Side-chain substitutions in a minibinder against a bacterial DUF1579 domain-containing protein

The target is a bacterial DUF1579 domain-containing protein, modelled with this sequence: MNEFDFLHGSWGVANRRLTAPLGSGPATWTEFPGHAVVRPLFGGAGNIDEITFPTLGRQGVTLRLFDRETECWSIHWSDSRTGRLDPPVVGGFTRDRGDFHGEDTYDGRPIGVHFTWHRLGPDTARWEQEFSSDGGRTWELNWTMDFTRSGCAGA

The starting design is a minibinder of 63 residues: MTEKERLQQQIRDAKEAIAILERIVRNAEDNRINPKSAKAAVRFLKKILREVQRKLRELEAAE

In silico complex, binder last:
Amino acid sequence: MNEFDFLHGSWGVANRRLTAPLGSGPATWTEFPGHAVVRPLFGGAGNIDEITFPTLGRQGVTLRLFDRETECWSIHWSDSRTGRLDPPVVGGFTRDRGDFHGEDTYDGRPIGVHFTWHRLGPDTARWEQEFSSDGGRTWELNWTMDFTRSGCAGA
Amino acid sequence: MTEKERLQQQIRDAKEAIAILERIVRNAEDNRINPKSAKAAVRFLKKILREVQRKLRELEAAE
């Protein structure tokens, strides 16, 4: 299935992130730029990206794979310096909205993870991350990315 | 694009993804971090790569 084909290519990314999610400190939001390059795998039944956050001196890798048996996508994030693929979130799209759920740990505690993807247009998209520390009863938004396609891929 | 060309591109893309993930494994080893999950992803992609390579060989044999 080709639900992530919109994401192929190069993107400027406007990040907004909560510094202390789940009440671990003051509720302060920071903003920072990112750049992402998304490459197709398997004719669009998967993709891999590299994203950089130049003002933070950090980068990450995301692997997305479509499972033909379940008809779901899995999304796997890694900081390229750690060698850990985080536990995946799993889900899919209904029209222009994708919802993906998984589990992880935060500050030694079990949490729920929810990604939302919004397909906004050929040159714009949005990603949101929410955590739950109460088994999915409540969810806290802690990171948003607004993608704008860059025309700087060459040729 | 022909079906053959499409399969060839899928093979190149998978190899590129595997190379990225193998870099993550090496970085984990250099930083003394357990690379288990990244290695598992490499094995998974290698399995898929072998399946696509088999499909290409079958297509070529039918030509």

All binding outcomes here are computed from predicted structures, and nothing is measured.

The first variant, Pro35Tyr, is predicted to bind more weakly than the starting design. Pro35 lies in a binder loop and only grazes target Gly83. With tyrosine there, the binder cannot be placed reliably on the target. The loop may need the rigidity of proline, or may lack room for an aromatic ring.

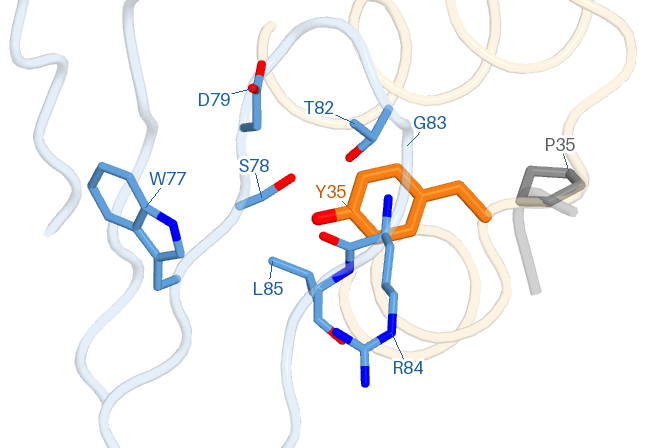
Pro35Tyr overlaid on the earlier pose near target Thr82, Gly83 and Arg84, with the old side chain gray, the new one orange and target residues blue. These views use one predicted model apiece and draw its polar contacts as dashes; a bond that most other predictions lack is treated as absent in the text.

Ala28Arg, in the binder's first helix, is expected to reduce affinity. The alanine methyl group rests against target Gly83, whereas the arginine variant has no dependable binding geometry. Glycine lets a partner approach the backbone closely, so a long, charged side chain probably does not fit.

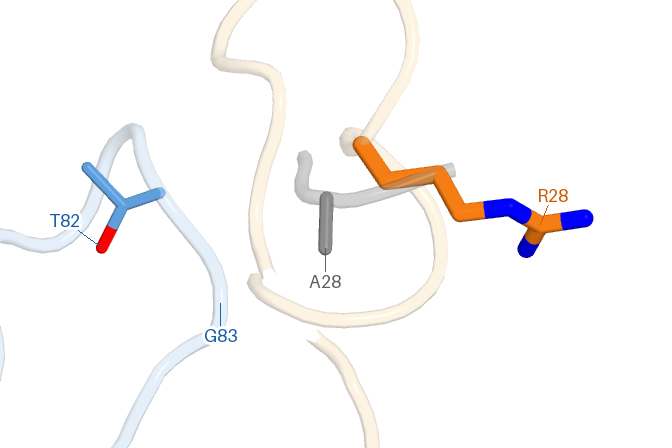
Ala28Arg overlaid on the earlier pose, with target Thr82 and Gly83.

With Asn31Asp, predicted affinity is lower. Binder Asn31, late in the first helix, has no consistent partner on the target, and the variant's placement is uncertain, so contacts do not explain the result.

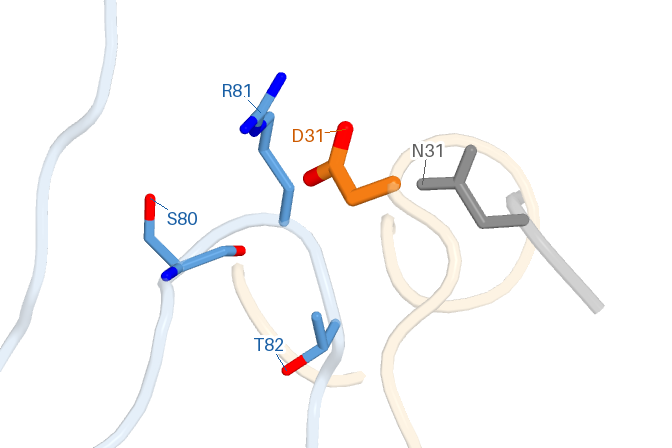
Asn31Asp overlaid on the earlier pose, beside target Ser80, Arg81 and Thr82.

Ile24Glu is predicted to be deleterious. From the first helix, binder Ile24 covers target Val61 and Gly83, and no convincing complex emerges with glutamate. A likely reason is the cost of stripping water from a carboxylate to set it against a nonpolar surface. The starting design remains the running best.

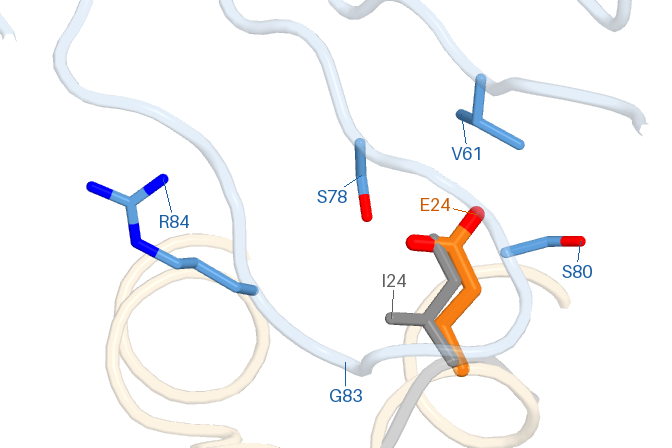
Ile24Glu overlaid on the earlier pose, near target Val61, Ser78 and Gly83.

On making Ile48Met in the binder's second helix, the modelled interface improves greatly. Both side chains lie against target Phe42, but with methionine, binder Val52 also reaches that ring. The unbranched, flexible chain plausibly lets the helix settle more closely around it. The gain comes although binder Asp13 loosens from target Leu41, and binder Asn27 and Ser37 lose their hydrogen bonds to the backbone of target Ser80 and Leu85, respectively. This variant becomes the running best.

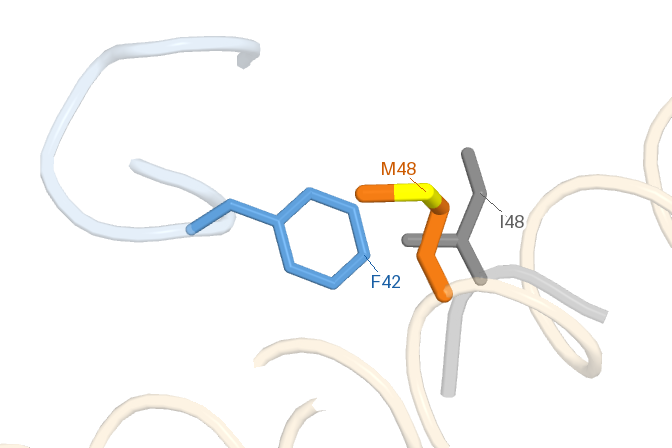
Binder substitution Ile48Met, with target Phe42.

Added to that design, Ser37Val is predicted to bind much more weakly. Ser37, early in the binder's second helix, sits against target Leu85; the valine variant finds no reliable orientation. Although a leucine neighbor might seem to invite a hydrophobic group, the space may suit only a small residue.

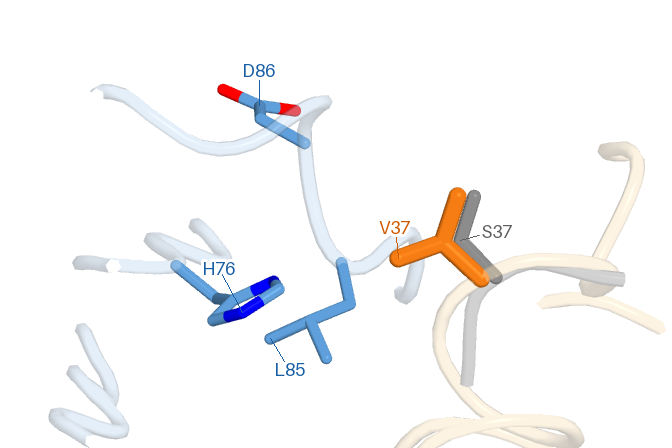
Ser37Val, with target His76, Leu85 and Asp86.

Arg23Glu is predicted to be roughly neutral. Arg23, on the binder's first helix, forms a salt bridge with target Glu50, while the glutamate pairs with target Arg39 in a different binding pose. The target's strands offer both charges, so one ion pair may compensate for the other. The substitution is not carried forward.

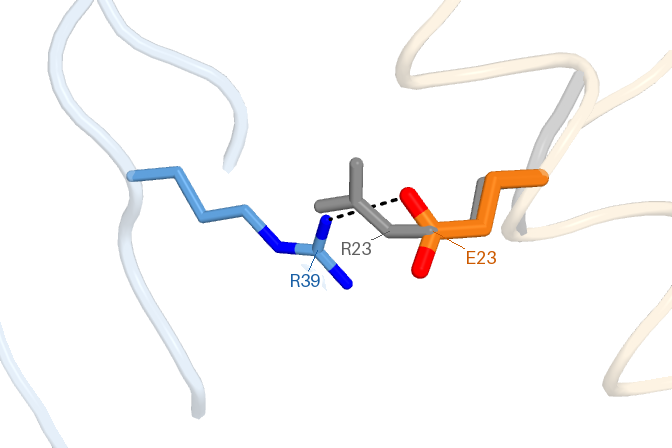
Arg23Glu and target Arg39, with the old binder overlaid on the new pose.

Predicted affinity is far lower for Gln10Ser. Gln10 of the first helix leans on target Phe42, but serine only brushes that residue and Gly43. A new contact between binder Leu45 and target Leu63 does not make up the difference. Glutamine's length appears to matter, since even a polar side chain can cover a ring with its methylene groups.

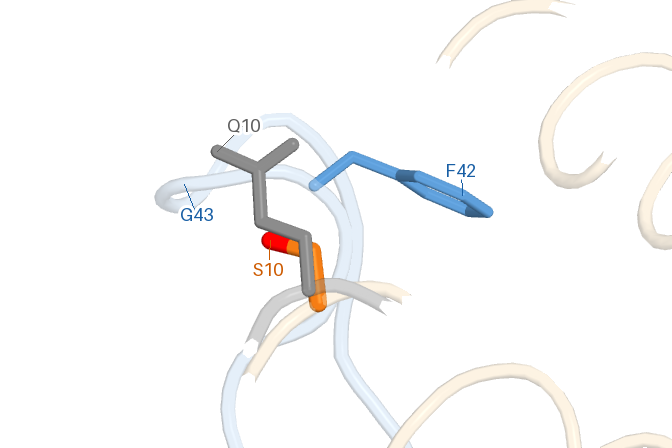
Gln10Ser, with target Phe42 and Gly43.

Arg23Phe is expected to reduce affinity sharply. It removes the salt bridge to target Glu50 and leaves the binder without a well-defined position. Since glutamate is tolerated here, the site seems to favor a charged or polar side chain, though not specifically arginine.

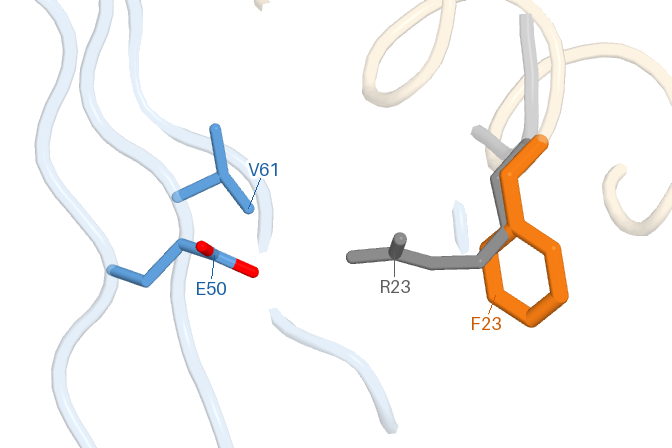
Arg23Phe overlaid on the earlier pose, with target Glu50 and Val61.

The modelled interface deteriorates severely with Leu45Tyr. Leu45, on the binder's second helix, is among the residues surrounding target Phe42, and the tyrosine variant yields no trustworthy arrangement. Its larger, rigid ring may crowd this cluster or bury an unpaired hydroxyl group.

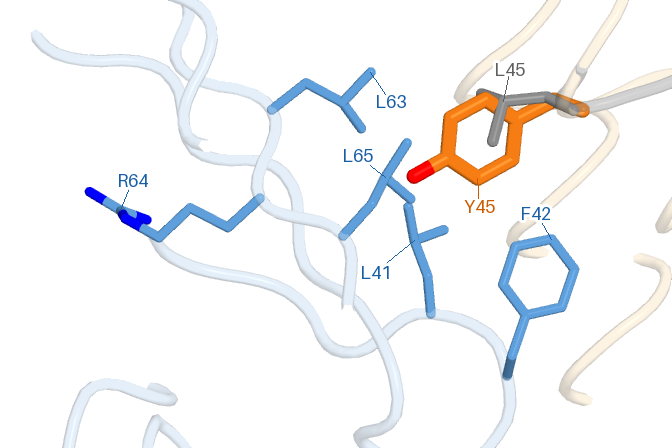
Leu45Tyr overlaid on the earlier pose, among target Phe42, Leu63 and Leu65.

Asp13Gln, in the first helix, is expected to enhance affinity. In the running best, the aspartate makes only glancing contact with target Pro40 and Leu41, whereas glutamine rests against Pro40. A longer, uncharged side chain probably suits this nonpolar ring better. Although binder Glu16 loses its salt bridge to target Arg39, Ile48Met + Asp13Gln becomes the running best.

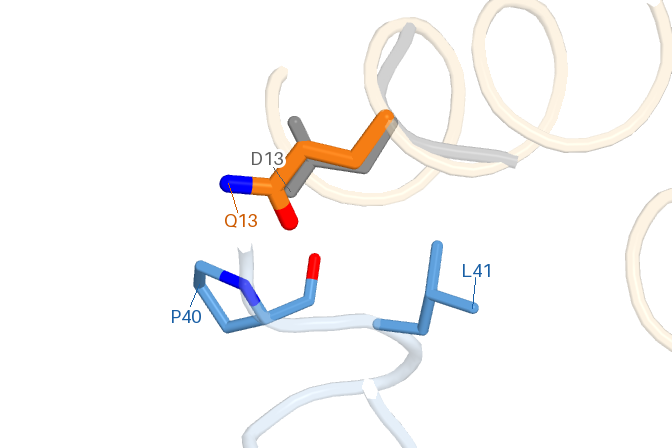
Asp13Gln, with target Pro40 and Leu41.

In this background, Asn31Asp is predicted to be strongly deleterious. Binder Asn31 now skims target Arg81 and Thr82, yet aspartate again leaves the complex ill defined, despite the nearby arginine. Such faint contacts explain little. One possibility covering both backgrounds is that negative charge is unfavorable near the C-terminal end of a helix.

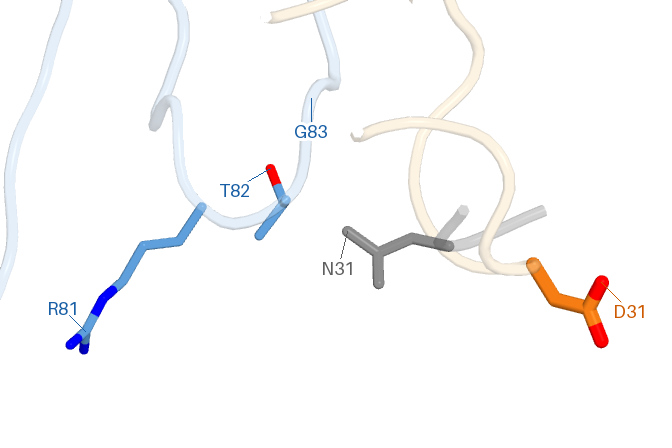
Asn31Asp overlaid on the earlier pose, with target Arg81, Thr82 and Gly83.

The Asn27Ser variant is predicted to bind far more weakly. Asn27 of the first helix lightly touches target Ser80, Thr82 and Gly83; serine keeps only a marginal contact with Gly83, and binder Ile24 parts from target Ser78. Asparagine may help seat the helix along this target loop, though the effect is large for such light contacts.

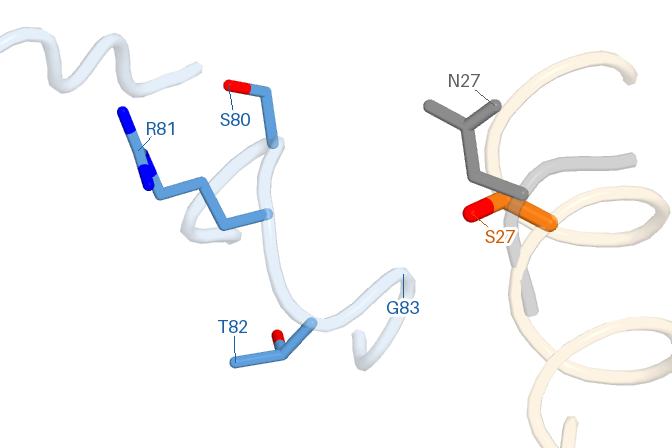
Asn27Ser, with target Ser80, Arg81, Thr82 and Gly83.

For Ser37Trp, predicted affinity is much lower. Tryptophan keeps the contact with target Leu85 and extends over Asp86, Pro87 and Pro88, but binder Ile24 and Ile33 lose hold of target Ser78 and Thr82, respectively. The bulky indole may push neighboring parts of the binder away. Together with the valine variant, this suggests that position 37 needs to stay small.

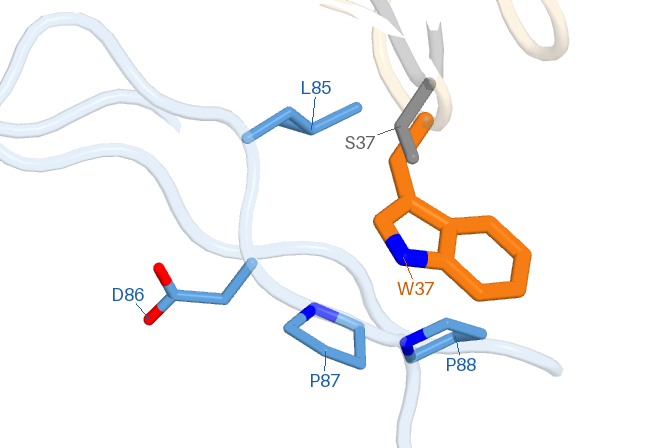
Ser37Trp, with target Leu85, Asp86, Pro87 and Pro88.

Phe44Gln, in the second helix, is predicted to be beneficial. Either residue contacts target Leu65, and the differences arise elsewhere. Binder Glu16 regains its salt bridge to target Arg39, while binder Leu21 and Ile33 meet target Leu85 and Gly83, respectively. In exchange, target Glu50 loses its contact with binder Ile20 and its salt bridge with binder Arg23, and target Ser78 separates from binder Ile24. The slimmer glutamine may allow a favorable shift of the helices. It joins the running best.

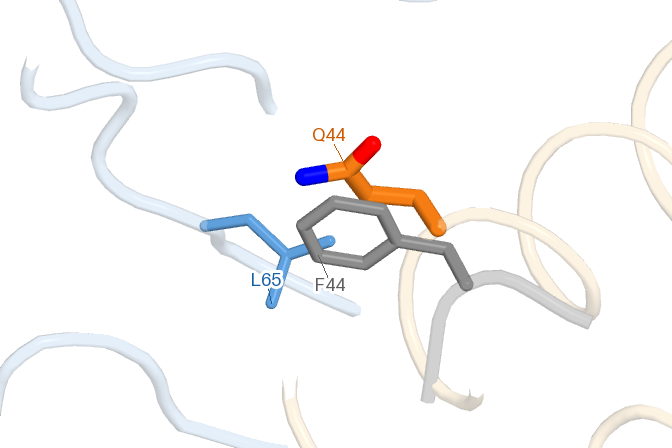
Phe44Gln, with target Leu65.

With Met48Ile, which restores the binder's starting residue, the modelled interface deteriorates greatly. Methionine now spans target Phe42 and Leu65, whereas isoleucine reaches only Phe42. Binder Val52 leaves target Phe42 and binder Leu21 leaves target Leu85, and the return of binder Ile20 and Arg23 to target Glu50 does not compensate. The exchange thus favors methionine in both directions, probably for its reach and flexibility, and Met48 stays.

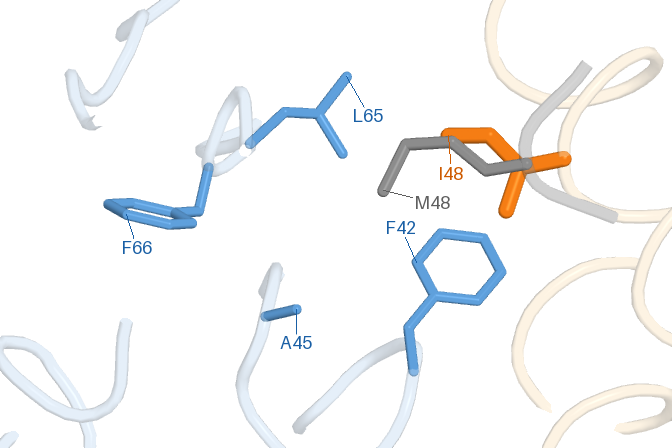
Met48Ile, with target Phe42, Ala45, Leu65 and Phe66.

The best design overall is Asp13Gln + Phe44Gln + Ile48Met, which has a confidently modelled interface and is predicted to bind far more tightly than the start. Its sequence is: MTEKERLQQQIRQAKEAIAILERIVRNAEDNRINPKSAKAAVRQLKKMLREVQRKLRELEAAE

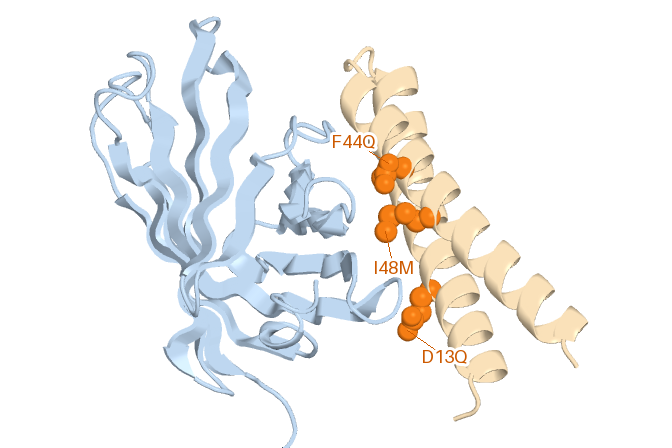
The whole final complex, with the target pale blue, the binder pale orange and the side chains of Asp13Gln + Phe44Gln + Ile48Met as orange spheres.

The predictions favor a binder that encloses target Phe42 with Gln10, Ala14, Leu45, Met48 and Val52. They prefer the length of glutamine at binder position 10, an aliphatic leucine at 45 and a flexible methionine at 48. Nearby, glutamine is favored over phenylalanine at 44, against target Leu65, and over aspartate at 13, although Gln13 is not a steady contact in the final model.

Along the rest of the modelled interface, binder Ala17, Ile20 and Ile24 cover the nonpolar strand surface of target Leu41, Ile48 and Val61, while binder Leu21, Ile33, Ser37 and Ala38 meet the target loop from Gly83 to Leu85. Near this loop, the predictions favor small binder residues at 28 and 37, asparagine at 27 and 31, and proline at 35. Individual salt bridges appear exchangeable, as the one to target Arg39 and the one to target Glu50 are each lost in an improved variant. The predictions disfavor charge at binder positions 24, 28 and 31, shortening at 10 and 27, beta branching at 37 and 48, and aromatic bulk at 23, 35, 37 and 45.